The target is a nucleotide pyrophosphohydrolase from Flavobacteriales: MDKKKILQLILEERQKQDEKWGEQNHNIYKWLAILGEEVGEVNKAVLEDNYKDVIDELVQIGAVTVAMIESLERNRK

The starting binder is an antibody Fv: VH: EVTLKESGPALVKPTQTLTLTCTFSGFDDDTVRVGDGWIRQPPGKALEWLANIDWEDDKFYNPSLKNRLTISKDTSKNQVVLTMTNMDPVDTATYYCARSSVVEGSVWGQGTMVTVSS VL: DIQMTQSPSSLSASVGDRVTITCLASEDIFEALAWYQQKPGKAPKLLIYAADDLGSGVPSRFSGSGSGTDYTLTISSLQPEDFATYYCQQDRKVPLTFGGGTKVEIK

Folding the sequences together gives this model.
């Protein structure tokens, strides 16, 4: 799977987040907690030796990072 | 390789509810995120997307069809089911199911023709 | 909704010709574009996905290109089996939408 397809997976997840929840705005501390939760899911998948779940959770980390940047830029002062 | 086959009635009366079933058979790679969905094509016209259900069982519908659609998955039977209420003659079309991913592209069924007529 | 404008709506060409078909999206779709071939009475067959990735078993004379809002399907040397209707589809946003189709006919 090449870089282009990996980025497409992240964009797909990012679009799905908007369709499900709309525009999300959180302060930096809440965003970091959300990101930390996703990192925890990656760690769990690694410990369970579940390669598919590792890839899926990394895609979610990518999507949360995009959403976090978008949210912080919208609320920049 | 996975194959898809649509099944359901060929003829439906106006106001009735259409139920279509897509049955999957063959090998599928569990490591690929997939969406399963339905597309229709009226005779001589372009393709129109109806609904998808994804790898997390999230459901997405064409808003132009105003809550007439319900999509569901029965993993015990390897099936995806579409229900469309209040059928009208303008809904006469060939109905296709398809499985898609951003990594591998899509696979379509052969289609099933549904005629809505008195 | 993202509208897909496909052109031309039809064309006539000879075997061996290079054929190009274009698809314009009403907004950036980030290369989330597929091309399909459909023959009368048959289901659509995937040619190209992700704008430029060749579908399984698809001949190399088919290629896709483009980015942003502008996308192109190219058939480098038209073959007799390529006379069909071609559709583009965006899968960036719900509702997923198709172009109106391009019918490729033998001259």
């Amino acid at each position: 799977m090449d870089k282009k397809k990996i980025l497409q997976l992240i964009l797909e997840e990012r679009q799905k987040q908007d369709e499900k929840w709309g525009e999300q705005n959180h302060n930096i501390y809440k965003w970091l907690a959300i990101l930390g939760e996703e990192v925890g899911e990656v760690n769990k998948a690694v410990l369970e030796d579940n390669y598919k779940d590792v890839i899926d959770e990394l895609v979610q980390i990518g999507a949360v990072t995009v959403a976090m940047i978008e949210s912080l830029e919208r609320n920049r002062k | 390789e996975v194959t898809l086959k649509e099944s359901g009635p060929a003829l439906v009366k106006p106001t009735q509810t259409l139920t279509l079933t897509c049955t999957f058979s063959g090998f599928d790679d569990d490591t690929v995120r997939v969406g399963d969905g339905w597309i229709r094509q009226p005779p001589g016209k372009a393709l129109e997307w109806l609904a998808n259900i994804d790898w997390e069982d999230d459901k997405f519908y064409n808003p132009s069809l105003k809550n007439r659609l319900t999509i569901s998955k029965d993993t015990s039977k390897n099936q995806v089911v579409l229900t469309m209420t209040n059928m009208d003659p303008v809904d006469t079309a060939t109905y296709y199911c398809a499985r898609s991913s951003v990594v591998e592209g899509s696979v379509w069924g052969q289609g099933t023709m549904v005629t809505v007529s008195s | 909704d993202i509208q897909m404008t496909q052109s031309p709506s039809s064309l006539s060409a000879s075997v061996g010709d290079r054929v190009t078909i274009t698809c314009l999206a009403s907004e950036d779709i980030f290369e989330a574009l597929a091309w399909y071939q459909q023959k009368p009475g048959k289901a659509p067959k995937l040619l190209i996905y992700a704008a430029d990735d060749l579908g399984s078993g698809v001949p190399s004379r088919f290629s896709g290109s483009g980015s942003g809002t502008d996308y192109t399907l190219t058939i480098s040397s038209l073959q007799p089996e390529d006379f069909a209707t071609y559709y583009c589809q965006q899968d960036r946003k719900v509702p997923l939408t198709f172009g109106g189709g391009t019918k490729v006919e033998i001259k």

The site is largely helical. It offers basic residues (K4, K5, K16, K20), acidic ones (E12, E13, E19, D56), hydrophobic side chains (L9, L11, V59) and the polar Q8 and Q15. Binder residues carry H: or L: for the heavy or light chain, and target residues have no prefix. Numbering runs sequentially along each chain and follows no antibody scheme. All structures and binding changes here are computed predictions, with no laboratory measurement behind them. Each trial mutates the template, the best design up to that point.

Q: H:E56 forms a salt bridge with K16 but lies near the like-charged E13. What does H:E56R do?

A: Predicted affinity decreases sharply, and the template stays. The variant cannot be placed on the target with confidence, so its contacts are unknown. Reversing the charge probably turns attraction to K16 into repulsion.

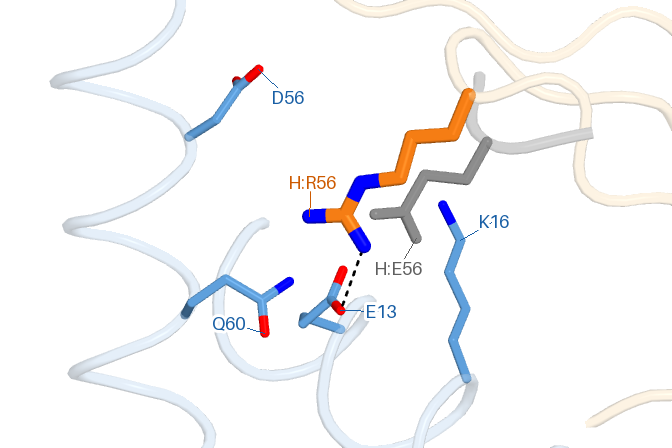
H:E56R with E13, K16, D56 and Q60, showing the old side chain in gray, the new one in orange and target residues in blue. Each close-up shows one of several predicted models, with close polar atoms joined by dashes; a bond that most other predictions lack is treated as absent in the text.

Q: H:G35, in CDR-H1, makes no consistent contact with the target. How does H:G35K fare?

A: Predicted affinity increases, and the mutation joins the template. The lysine forms a salt bridge with E12, which likely explains the gain, since glycine has no side chain to reach that carboxylate. Nearby, H:R33 now rests against L9 and H:W55 against K16.

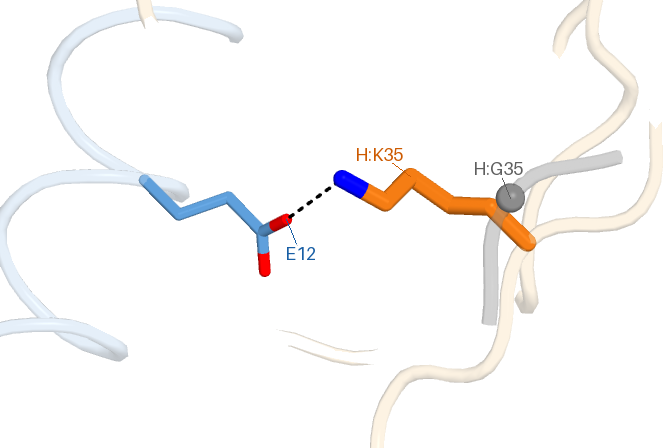
H:G35K with target E12.

Q: In CDR-L3, L:R92 touches L11 and hydrogen-bonds to Q15, while L:K93 lies against Q15. What follows from L:R92N + L:K93S?

A: Predicted affinity is about the same, and neither mutation is kept. Asparagine retains the Q15 hydrogen bond but leaves L11, and serine only grazes E19. The long, positive side chains appear dispensable.

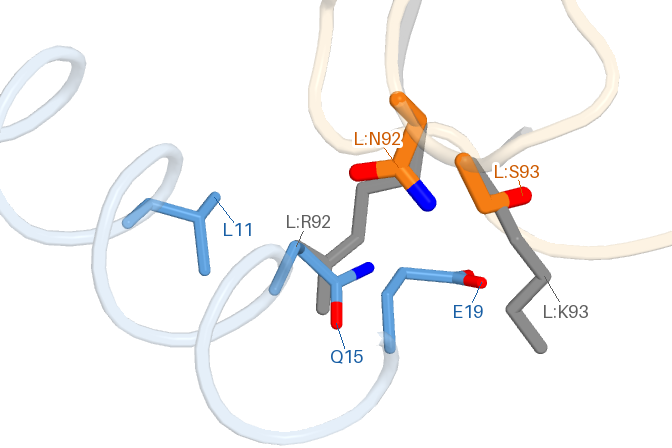
L:R92N + L:K93S with L11, Q15 and E19.

Q: H:V32 sits against L9, K52 and I55, and L:R92 meets L11 and Q15. What about H:V32I + L:R92Y?

A: The pair increases predicted affinity, and both are carried forward. Isoleucine touches K52 and I55, while tyrosine reproduces the arginine's contacts, including its hydrogen bond. These contacts do not explain the gain, and neither mutation can be credited alone.

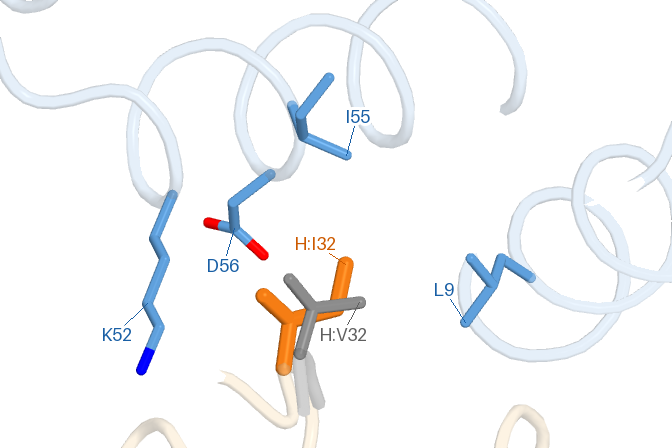
H:V32I with L9, K52, I55 and D56.

Q: The ring of H:W55, in CDR-H2, lies against E12 and K16. What is the effect of H:W55K?

A: Predicted affinity holds steady, and the template keeps tryptophan. Lysine makes only glancing contact with D53, but H:R33 gains a salt bridge with E12, which may offset the lost packing.

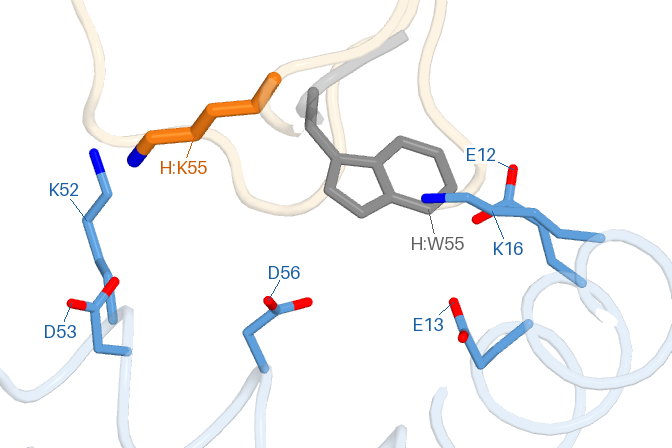
H:W55K with E12, E13, K16, K52, D53 and D56.

Q: H:R33 forms salt bridges with E13 and D56 and touches L9 and V59. L:Y92 contacts L11 and Q15. How does H:R33M + L:Y92M compare?

A: Predicted affinity decreases, so the pair is dropped. H:M33 preserves the hydrophobic contacts but cannot form salt bridges. L:M92 touches L11, E12 and Q15 without a hydrogen bond. The lost charge is a plausible cause, though this trial does not separate the mutations.

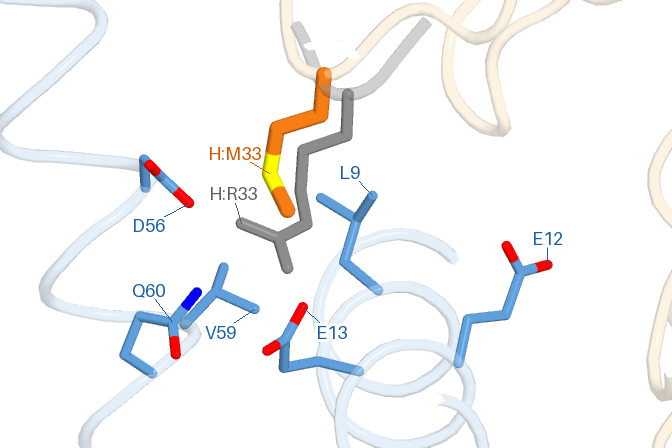
H:R33M with L9, E12, E13, D56, V59 and Q60.

Q: L:Y92 rests on L11 and Q15 and hydrogen-bonds to the latter. What happens when L:Y92F removes its hydroxyl?

A: There is little change in predicted affinity, and tyrosine stays. Phenylalanine touches both residues without the hydrogen bond, suggesting that this bond contributes little.

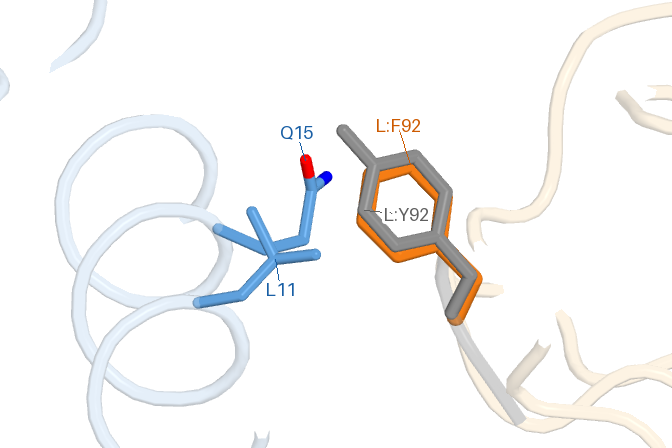
L:Y92F with L11 and Q15.

Q: H:E56 pairs with K16, and H:V102 in CDR-H3 fits against Q8, L9 and E12. What comes of H:E56S + H:V102H?

A: Together they decrease predicted affinity and are set aside. Serine scarcely reaches K16, and histidine retains only the E12 contact. The missing salt bridge, the poorer fit of a larger polar ring, or both could be responsible.

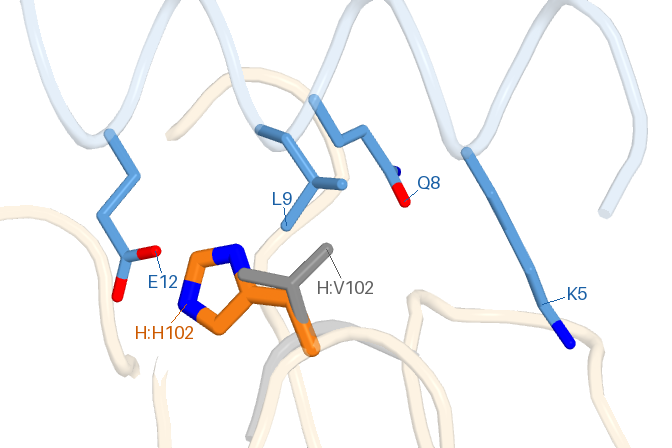
H:V102H with K5, Q8, L9 and E12.

Q: H:R33 reaches the acids E13 and D56 as well as L9 and V59. What does H:R33N do by itself?

A: Predicted affinity decreases, and arginine remains. Asparagine touches only L9. It is probably too short to span this patch, and it has no charge to offer the acids. New hydrogen bonds from H:W55 to D56 and from H:E56 to Q60 apparently do not compensate.

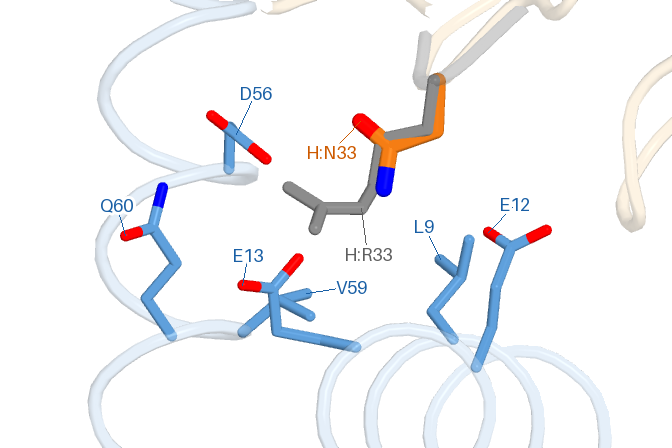
H:R33N with L9, E12, E13, D56, V59 and Q60.

Q: H:D30 forms a salt bridge with K52, as H:R33 does with E13 and D56. How does H:D30E + H:R33Y turn out?

A: It brings a large decrease in predicted affinity, and the template stands. Glutamate finds no stable partner. Tyrosine touches L9 and hydrogen-bonds to the side chain and backbone of D56, but it is uncharged. Losing salt bridges at both positions likely matters, although each mutation's share is unknown.

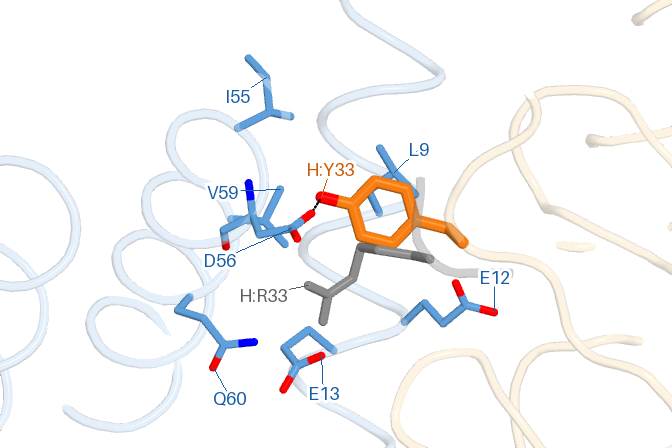
H:R33Y with L9, E12, E13, I55, D56, V59 and Q60.

Q: L:Y92 lies across L11 and Q15. What is the result of L:Y92P?

A: Predicted affinity is essentially level, and proline is not adopted. It keeps the L11 contact and loses Q15. New hydrogen bonds, between L:E31 and Q8 and between L:Y49 and K5, may make up the difference.

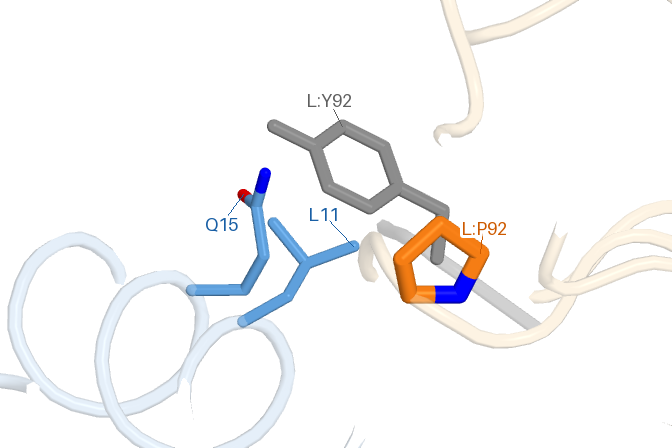
L:Y92P with L11 and Q15.

Q: L:E31 only brushes K4 and Q8 in this template, and the framework residue L:Y49 leans on K5. What about L:E31Q + L:Y49F?

A: Predicted affinity hardly moves, and neither is retained. Both replacements make the same contacts as before, so the acid's charge and the ring's hydroxyl seem to add little.

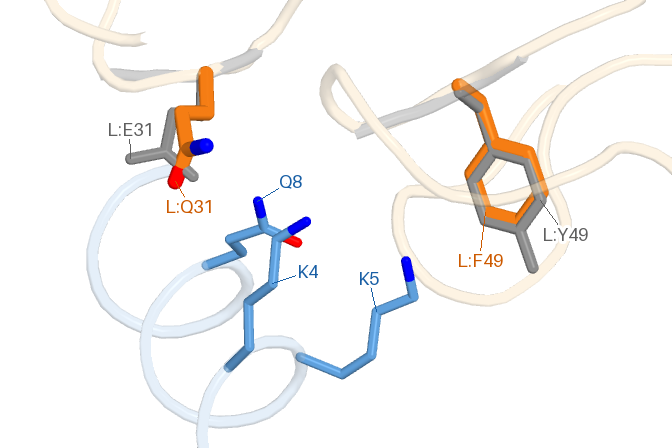
L:E31Q + L:Y49F with K4, K5 and Q8.

Q: H:D30 lies against K52 and pairs with its charge. How does H:D30L fare?

A: The variant has similar predicted affinity, leaving the template as it is. Leucine only skims K52. The lost salt bridge seems to be worth little, as is common for ion pairs exposed to water.

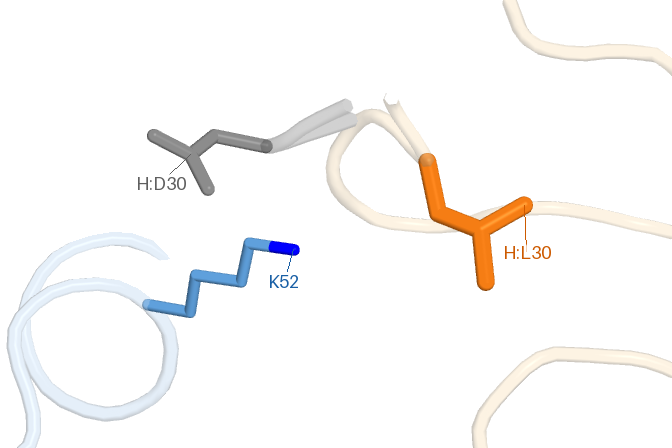
H:D30L with K52, the old binder overlaid on the new pose.

Q: H:D28 has no lasting target contact, while L:Y92 meets L11 and Q15. What does H:D28S + L:Y92L do?

A: Predicted affinity is roughly unchanged, and the pair is left out. Serine also makes no steady contact. Leucine touches both L11 and Q15, suggesting that an aliphatic side chain can stand in for the ring in this template.

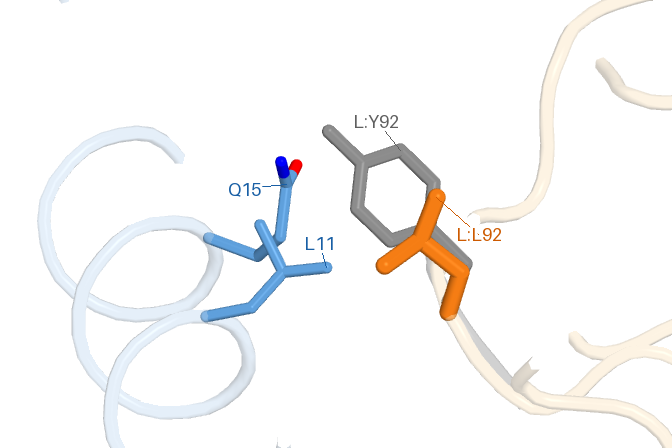
L:Y92L with L11 and Q15.

Q: L:A32, in CDR-L1, makes no consistent contact with the target. What follows from L:A32R?

A: Predicted affinity increases, and this variant becomes the template. Arginine hydrogen-bonds to Q8 and lies against L11, while L:F30 gains a backbone hydrogen bond with Q8. The likely advantage is reach, with a long stem for packing and a polar tip for bonding.

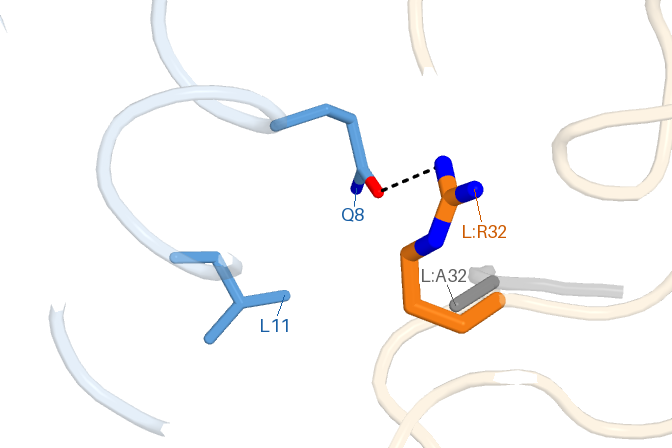
L:A32R with Q8 and L11.

Q: L:Y92 hydrogen-bonds to Q15 and now shares L11 with L:R32. How does L:Y92V compare?

A: This mutation decreases predicted affinity, so tyrosine stays. Valine touches only Q15. L:R32 also shifts, giving up L11 and its Q8 hydrogen bond while pairing with E12. Earlier substitutions at L:92 were tolerated without L:R32, so the cost may come from both residues leaving L11 together.

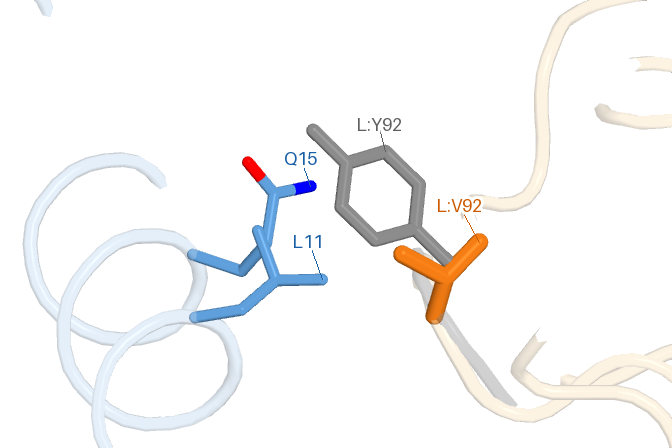
L:Y92V with L11 and Q15.

Q: H:I32 rests against L9 and K52. What is the effect of H:I32D?

A: Predicted affinity stays about even, and isoleucine is retained. Aspartate makes only faint contact with K52, while H:R33 leaves L9 and gains a salt bridge with E12. Hydrophobic packing at H:32 appears optional, perhaps because its neighbor can adjust.

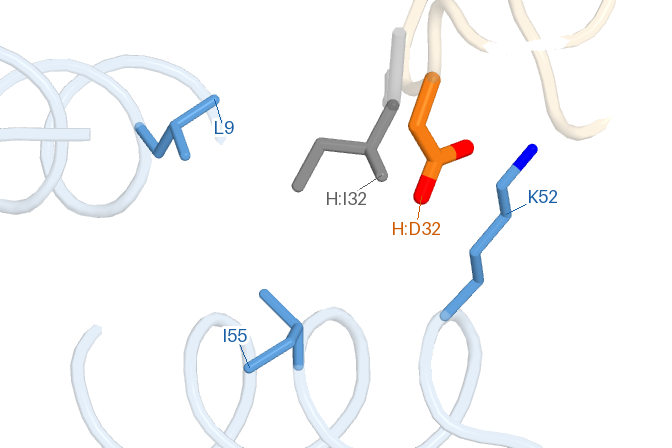
H:I32D with L9, K52 and I55.

Q: Which design ranks highest overall?

A: It carries H:V32I + H:G35K + L:A32R + L:R92Y. Its interface is modelled with confidence, and its predicted affinity is far above that of the start.

Its sequence is: VH: EVTLKESGPALVKPTQTLTLTCTFSGFDDDTIRVKDGWIRQPPGKALEWLANIDWEDDKFYNPSLKNRLTISKDTSKNQVVLTMTNMDPVDTATYYCARSSVVEGSVWGQGTMVTVSS VL: DIQMTQSPSSLSASVGDRVTITCLASEDIFERLAWYQQKPGKAPKLLIYAADDLGSGVPSRFSGSGSGTDYTLTISSLQPEDFATYYCQQDYKVPLTFGGGTKVEIK

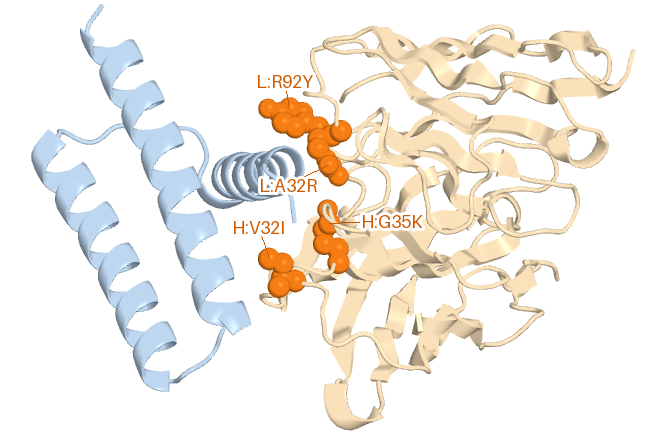
The whole final complex, with the target in pale blue, the binder in pale orange and side chains that differ from the start as orange spheres.

Q: What does this target want from a binder?

A: The predictions favor long, positive side chains in CDR-H1 facing the acidic patch: H:K35 for E12, and H:R33 for E13 and D56, with additional packing against L9 and V59. The target's lysines are met by acids, with H:D54, H:E56 and H:D58 around K16 and L:D52 and L:D53 at K4 and K5, though of these only H:E56 is varied here.

Around Q8, L9 and L11, the favored design has a compact hydrophobic residue at H:102, arginine at L:32, and a side chain at L:92 that reaches L11. There appears to be more freedom at H:28, H:30, H:32, H:55, L:31 and L:93, and the hydroxyls of L:Y49 and L:Y92 seem unnecessary.

The predictions argue against a positive charge at H:56, neutral replacements for H:R33, and valine at L:92 alongside L:R32. A bulky polar residue at H:102 is also suspect, although the evidence comes only from a paired mutation.